Start with a glutamate. It sits on a helix of the target, beside mostly greasy neighbors, and a binder lying across this surface has to cover the grease and still deal with that negative charge. The target is a WXG100 family type VII secretion target from Bacillota, and the sequence here may be one domain of it. The binder is a small helical protein. Every structure, and every gain, loss or tie described below, is a computed estimate, not a measurement.

Target sequence: MLQEWIEVQFNRLQELADQMQTTADQIRLLADEKICQLLLETKLCWMGESADLFMEREVRLCTRLSGEADELKKVARMVEGYAKAMYCAEKCNEAIGNLRTY
Starting binder: SLKEEAKSSLKSLKENLESPDSSHFAGGKAAEELAKDLLAENPKIEKKVEKIKEEEEEKGESSSSALIKAVVLALIEERLDDIDEI

This is the structural model for those sequences.
Amino acid sequence: MLQEWIEVQFNRLQELADQMQTTADQIRLLADEKICQLLLETKLCWMGESADLFMEREVRLCTRLSGEADELKKVARMVEGYAKAMYCAEKCNEAIGNLRTY
Amino acid sequence: SLKEEAKSSLKSLKENLESPDSSHFAGGKAAEELAKDLLAENPKIEKKVEKIKEEEEEKGESSSSALIKAVVLALIEERLDDIDEI
């Protein structure tokens, strides 16, 4: 009974951390795919000075989005660390309680 | 667009967190320590955190549980605000 509640709590927090991680990966993938597309366009056809300015802006956008994804991943890792600490603490308390019984 | 796709992903995450079915955060000293660490890395979110924490306490969340949930939601909103400014 109590073990099942601990498992449910841990799984919910782990699932949250996984969802945050997945969201960050999706944002990172969008930025990485755009960068690859921009590099290919540069190699295949080229335009003058206004094309250079557009490309620079798009690269900067992708770089900033990757930074946002990295920040979200840091939050996800902290949530996951909290979930593991909570789980270990509850398992330790449960073990101590069982030893005291008799 | 790129910005809208990124924002859609973050909004979906935020909605999952706000769901009544996801009571992800246990209260206690560990939750307070995590919240303190996150706030130390992100001091600008403090006002957002205070607002959201009050809202969560009105729903019946404990003070420490409301705090950590508010910090996580505020960090997600900060990411959304940053993306809007790009």
């Amino acid at each position: 009974m109590l073990q099942e509640w601990i498992e449910v709590q841990f799984n919910r927090l782990q699932e949250l951390a996984d969802q945050m991680q997945t969201t960050a990966d999706q944002i990172r993938l969008l930025a990485d795919e755009k960068i690859c597309q921009l590099l290919l366009e540069t190699k295949l056809c080229w335009m003058g000075e206004s094309a250079d300015l557009f490309m620079e802006r798009e690269v900067r956008l992708c770089t900033r989005l990757s930074g946002e994804a990295d920040e979200l991943k840091k939050v996800a890792r902290m949530v996951e660390g909290y979930a593991k600490a909570m789980y270990c603490a509850e398992k330790c308390n449960e073990a101590i309680g069982n030893l005291r019984t008799y | 667009s790129l910005k809208e796709e990124a924002k859609s992903s973050l909004k979906s995450l935020k909605e999952n967190l706000e769901s009544p079915d996801s009571s992800h955060f246990a209260g206690g000293k560990a939750a307070e320590e995590l919240a303190k660490d996150l706030l130390a890395e992100n001091p600008k979110i403090e006002k957002k955190v205070e607002k959201i924490k009050e809202e969560e306490e009105e729903k019946g969340e404990s003070s420490s549980s409301a705090l950590i949930k508010a910090v996580v939601l505020a960090l997600i909103e900060e990411r959304l605000d940053d993306i809007d400014e790009i």

The glutamate is target E68. In the starting model, binder R79 forms a salt bridge with it, while binder D82 sits close by with the same charge. Elsewhere, binder helix 1 lays L2, A6, L10, L13 and L17 along the target's greasy side chains, and helix 2 reaches target M78 and Y82 with L34 and L38. Each design below is built on the running best.

Design 1: F25Y/A26L/L34N

The predicted effect of F25Y/A26L/L34N on binding is negative, so the starting design stays the running best. F25, in a loop, covers target L16; L34, on helix 2, covers target Y82; A26 has no steady contact. The model gives no trustworthy placement for the new side chains. One plausible factor is N34, which is polar where a greasy residue met an aromatic ring.

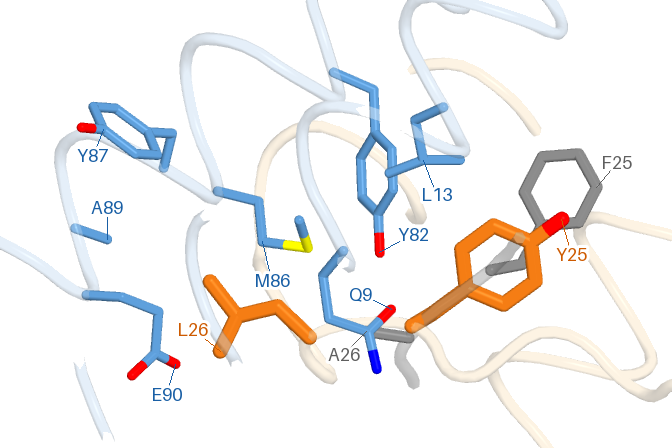
Close-up of F25Y and A26L laid onto the earlier pose, near target L13, Y82 and M86, with old side chains gray, new ones orange and the target's blue. These views use one predicted model apiece and draw its polar contacts as dashes; the text follows the consensus of the predictions, so the two can differ.

Design 2: L2R/A26Q/D37N/L38T

For the binder in complex with the target, L2R/A26Q/D37N/L38T is predicted to be an affinity-neutral change; nothing is carried forward. L2, on helix 1, covers target L30, K34, L61 and L65. R2 keeps only L30 but gains a salt bridge with target E33. T38 loses target M78, N37 loses a faint touch there, and Q26 just grazes target W5 and Q9. The whole pose shifts, and the new charge pair may offset some of the lost grease.

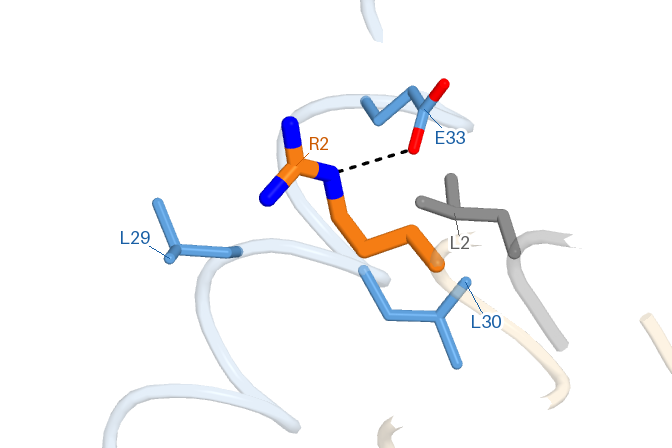
Close-up of L2R, with the old binder laid onto the new pose, beside target L29, L30 and E33.

Design 3: L2F/K3S/E5L/L34E

Quick pass on L2F/K3S/E5L/L34E: it seems to hurt binding, by prediction, and the running best stands. L2 and E5 both rest against target L30, K3 lightly touches target L61, and L34 covers target Y82. The variant's own contacts can't be read with confidence. E34 may contribute to the loss, since it puts a charge where a greasy side chain was.

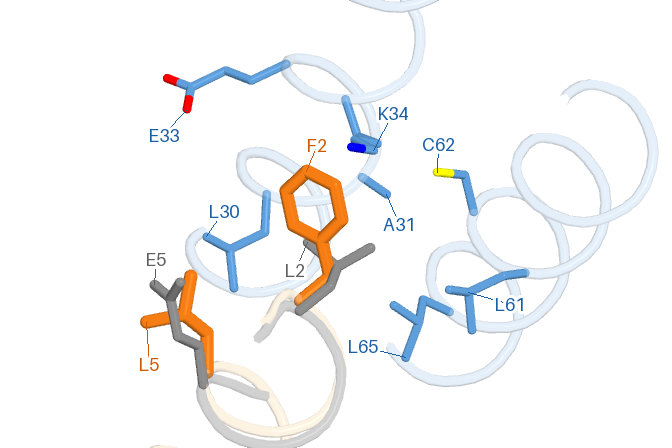
Close-up of L2F and E5L laid onto the earlier pose, near target L30, K34, L61 and L65.

Design 4: A26L/V72D

The effect of A26L/V72D on binding is predicted to be negative, and the running best is unchanged. V72, on helix 4, lightly touches target M20, while A26 has no steady partner to lose. No reliable pose comes back for either new residue. A likely contributor is D72, which brings a charge to a greasy neighbor.

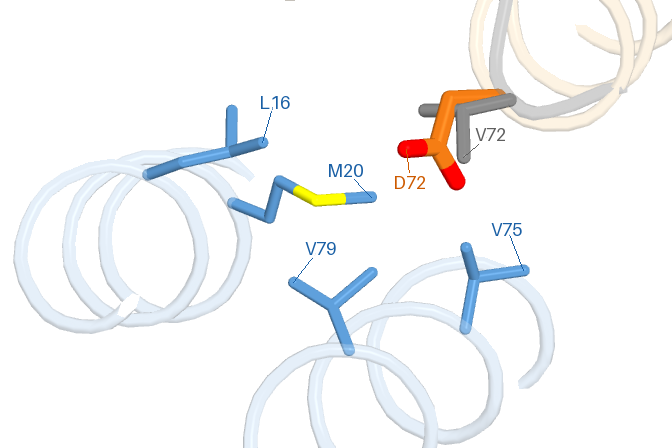
Close-up of V72D laid onto the earlier pose, near target L16, M20, V75 and V79.

Design 5: E5F/S9E

For the binder in complex with the target, E5F/S9E is predicted to be an affinity-reducing change, so neither swap is kept. Both positions are on helix 1: E5 lies against target L30, and S9 grazes target T23 and Q26. On paper F5 should suit a leucine, and the new pose is too uncertain to show what goes wrong. The contacts leave this loss unexplained.

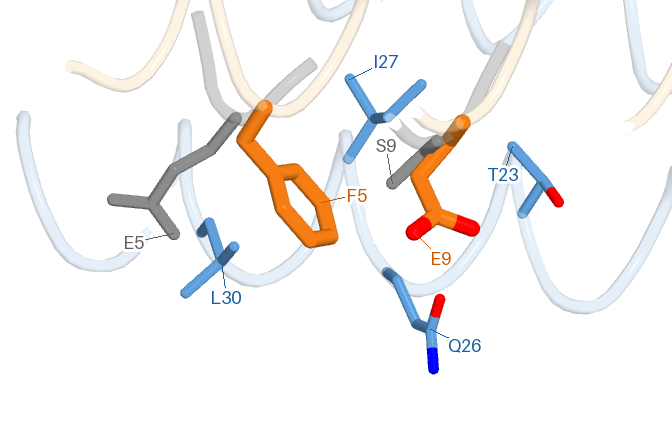
Close-up of E5F and S9E near target T23, Q26, I27 and L30.

Design 6: L2D/L34H/L38Q/R79E

Quick pass on L2D/L34H/L38Q/R79E: it seems to hurt binding in the computed ranking, and the running best stays. Three greasy contacts turn polar or charged, at L2, at L34 on target Y82, and at L38 on target M78. R79, on helix 4, had touched target E68 and E71. The new arrangement is unresolved, but E79 would face those two acids with a like charge, which probably hurts.

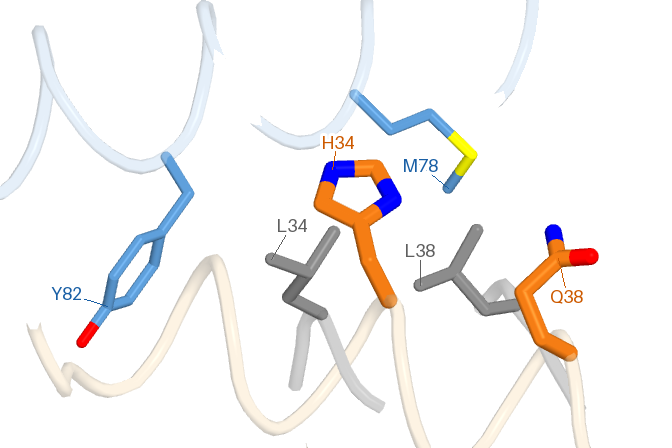
Close-up of L34H and L38Q laid onto the earlier pose, near target M78 and Y82.

Design 7: L2I/H24F/R79Q/D82L

The effect of L2I/H24F/R79Q/D82L on binding is predicted to be negative; the running best holds. L2I is a mild change of shape, H24F puts an aromatic ring in a loop beside target L16, and D82L removes a like charge near target E68. No dependable contacts are available for the variant. Q79 is neutral, so it can't keep R79's salt bridge with E68, a plausible part of the loss.

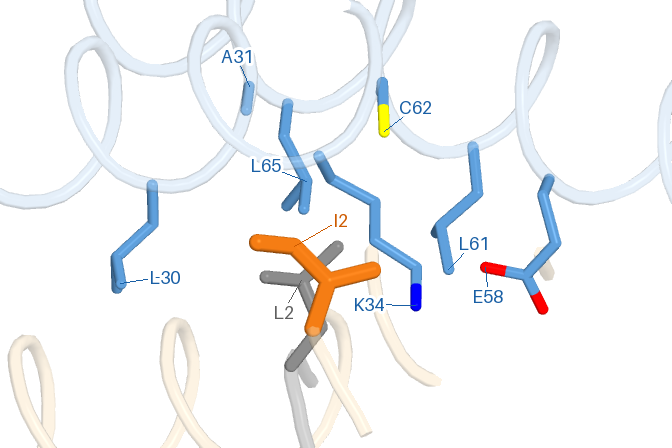
Close-up of L2I near target L30, K34, L61 and L65.

Design 8: L13V/N16T/D21W/I83R

For the binder in complex with the target, L13V/N16T/D21W/I83R is predicted to be an affinity-reducing change, and none of it is carried on. L13 covers target Q19 and M20, N16 hydrogen-bonds to Q19, and I83, on helix 4, lies on target L65 and E68. D21 is a loop residue without a steady contact. The new pose is unclear; V13, being smaller, may cover less of the surface.

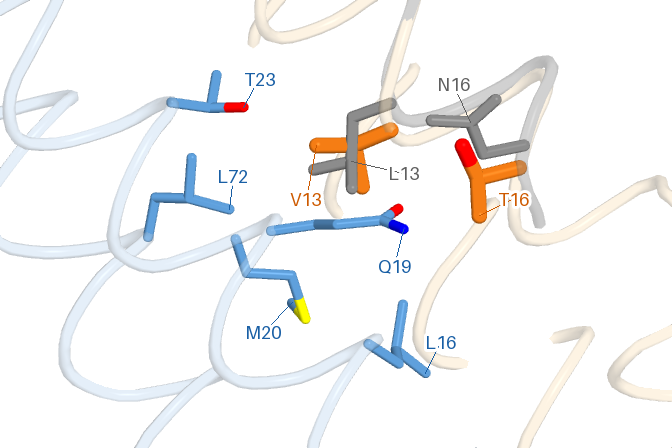
Close-up of L13V and N16T laid onto the earlier pose, near target L16, Q19, M20 and L72.

Design 9: E5M/A6E/L13M/L34I

Quick pass on E5M/A6E/L13M/L34I: it seems to hurt binding, again by prediction, and the running best remains. Three of these swaps keep or add grease, opposite target L30, M20 and Y82. A6 is the odd one out: a small residue on helix 1 against target I27. The model can't settle the new contacts, but E6 is both larger and charged, a poor match for that spot.

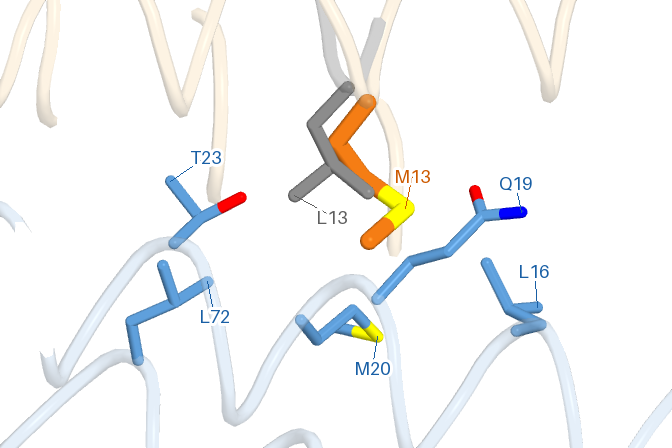
Close-up of L13M laid onto the earlier pose, near target Q19, M20, T23 and L72.

Design 10: L2F/S23T/L38M/E85Q

The effect of L2F/S23T/L38M/E85Q on binding is predicted to be negative, so the running best doesn't move. L2 and L38 swap one greasy side chain for another, S23 is a loop residue grazing target R12, and E85, on helix 4, has no steady contact. With no firm pose for the variant, the contacts don't say which swap matters.

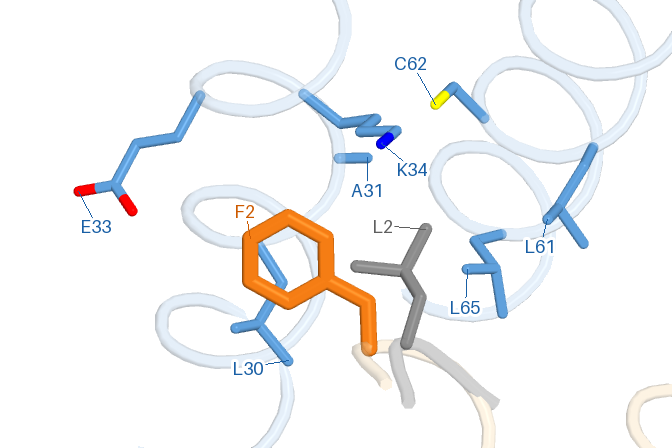
Close-up of L2F laid onto the earlier pose, near target L30, K34, L61 and L65.

Design 11: N16K/H24D/I86V

For the binder in complex with the target, N16K/H24D/I86V is predicted to be an affinity-reducing change, and all three swaps are dropped. N16 had its hydrogen bond to target Q19, H24 lay on target L16, and I86, at the chain's end, covered target L61, R64 and L65. The replacements have no trustworthy placement, so the cause stays open.

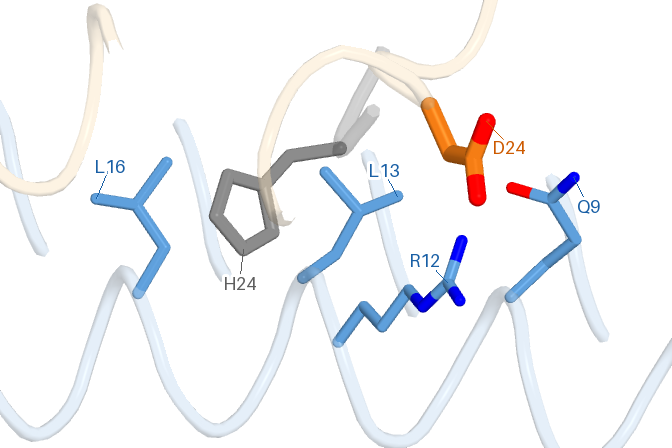
Close-up of H24D laid onto the earlier pose, near target Q9, R12, L13 and L16.

Design 12: S23D/I86V

Quick pass on S23D/I86V: it seems to help binding, with a large predicted gain, and both swaps enter the running best. S23 only grazed target R12. D23 forms a salt bridge with it, plus a hydrogen bond from its backbone. V86 keeps target L61 and R64 but gives up L65, and the backbone of D82 now hydrogen-bonds to R64. Opposite charges at R12 are the likeliest reason, though the swaps aren't separated.

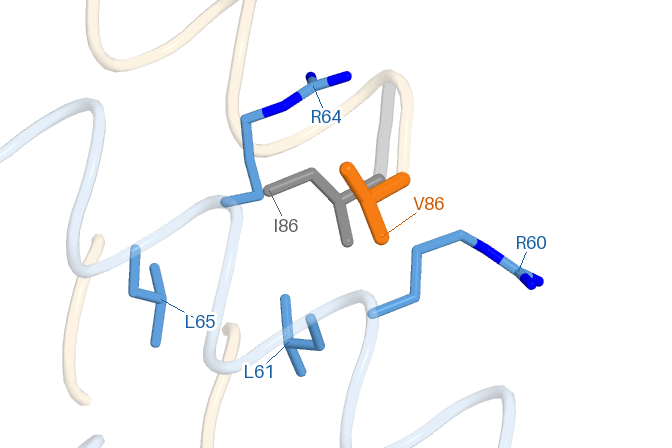
Close-up of I86V near target R60, L61, R64 and L65.

Design 13: K29L/L38I/V86Y

The effect of K29L/L38I/V86Y on binding is predicted to be negative; the running best keeps K29, L38 and V86. Y86 hydrogen-bonds to the backbone of target R57 and touches R60 and L61, but loses R64. I38 trades target M78 for V75, and L29 still only grazes Y82. Binder E33 loses its hydrogen bond to Y82, and I83 loses E68. The new contacts may not repay the lost ones.

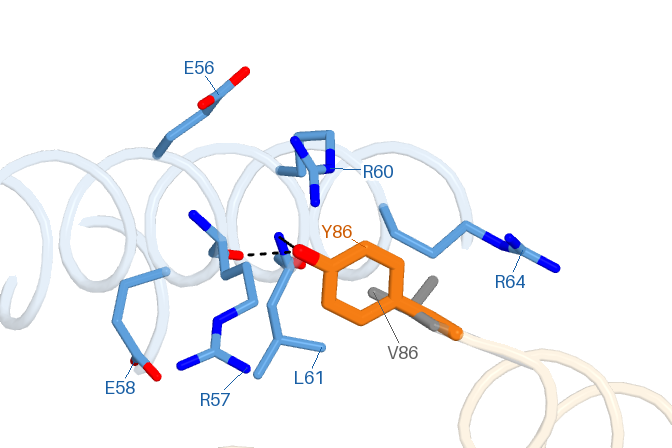
Close-up of V86Y near target R57, R60, L61 and R64.

Design 14: A6L/D23Q/K29M/E33F

For the binder in complex with the target, A6L/D23Q/K29M/E33F is predicted to be a strongly affinity-reducing change, and the running best stands. A6 fits against target I27 and L65, D23 pairs with R12, K29 grazes Y82, and E33 hydrogen-bonds to Y82. The new pose can't be trusted. Q23 has no charge, so it can't form D23's salt bridge, which probably accounts for part of the drop.

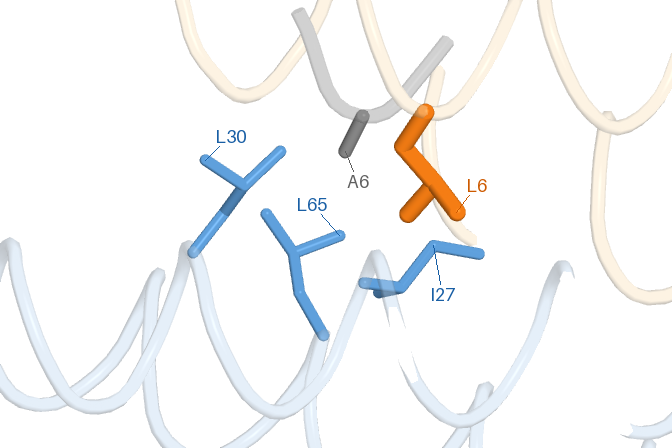
Close-up of A6L near target I27, L30 and L65.

Design 15: P20M/L34F/D82N

Quick pass on P20M/L34F/D82N: it seems to help binding, with another large predicted gain, and all three swaps are carried forward. M20, in a loop, now covers target R12 and L16, where P20 had no steady contact. F34 meets target M78 and Y82. N82 hydrogen-bonds to E68 and keeps its backbone bond to R64. Some contacts go, including the backbone bond from D23 to R12 and E33's bond to Y82. Removing the like charge beside E68 is one plausible reason for the gain.

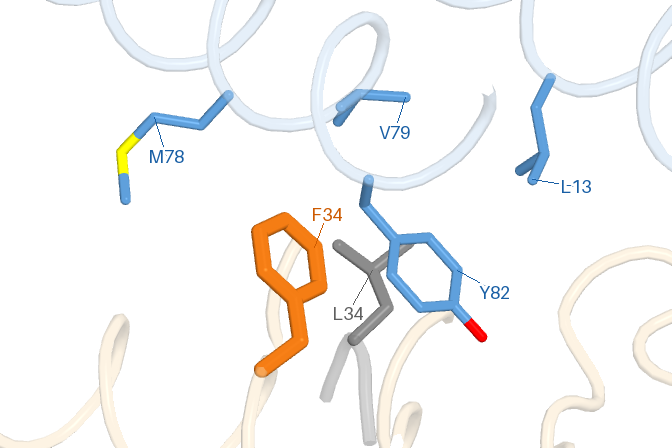
Close-up of L34F near target L13, M78, V79 and Y82.

Design 16: S9K/H24E/V72L/L75I

The effect of S9K/H24E/V72L/L75I on binding is predicted to be positive, a plain gain, and the four swaps join the running best. K9 settles on target Q26, I27 and L30, which S9 barely reached. E24 keeps H24's contacts with target Q9 and R12 and adds a salt bridge to R12. L72 moves from target M20 to V79, and I75 stays on V75. The new charge pair is a reasonable explanation, but no single swap is isolated.

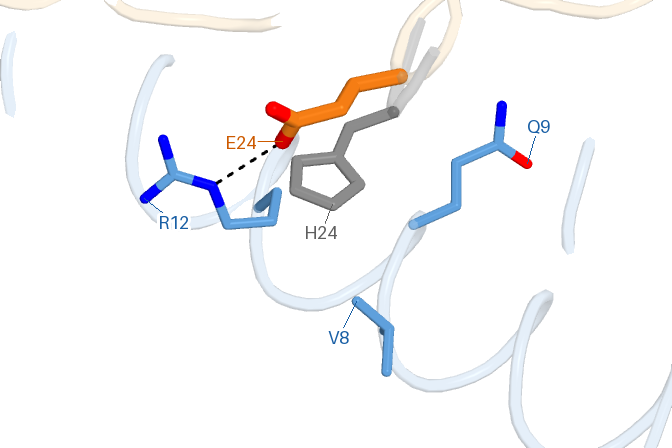
Close-up of H24E near target V8, Q9 and R12.

What this target wants

This last design is the overall best, predicted to be far better than the start.

Final binder: SLKEEAKSKLKSLKENLESMDSDEFAGGKAAEEFAKDLLAENPKIEKKVEKIKEEEEEKGESSSSALIKAVLLAIIEERLDNIDEV

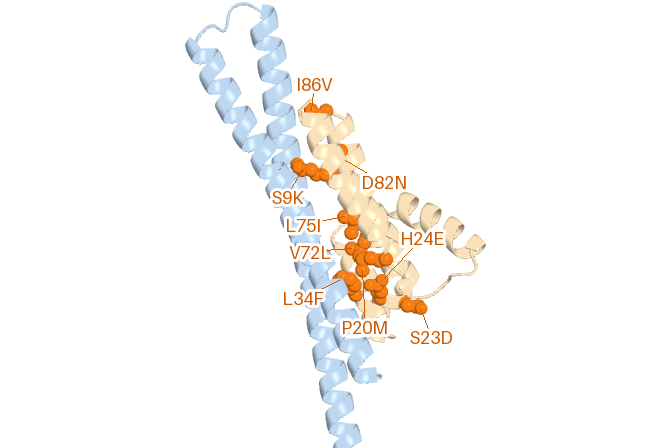
The whole final complex, target pale blue and binder pale orange, with side chains that differ from the start as orange spheres.

The predictions favor a greasy helix 1, with L2, L10, L13 and L17 running along target L30, I27, M20 and L16. Position 6 is best left as a small alanine: both larger replacements come in losing sets. At position 34, phenylalanine against target M78 and Y82 appears in a gain, while asparagine, glutamate, histidine and isoleucine appear only in losses.

Charge needs matching. Target R12 favors an acid: D23 arrives with one gain and E24 with another, and E24 holds the salt bridge in the final model. Context matters, though, since H24D came in a losing set before D23 was present. Near target E68, keep R79 and prefer a neutral, hydrogen-bonding N82 to an acid; D82L, also neutral, sits in a losing set. At the chain's end, V86 is favored over tyrosine, but I86V appears in both a loss and a gain.

Avoid placing acids on the greasy stretches, and don't assume more grease always helps: every greasy swap at E5 falls in a losing set. Most swaps were tested together, so treat these as leads to test one at a time.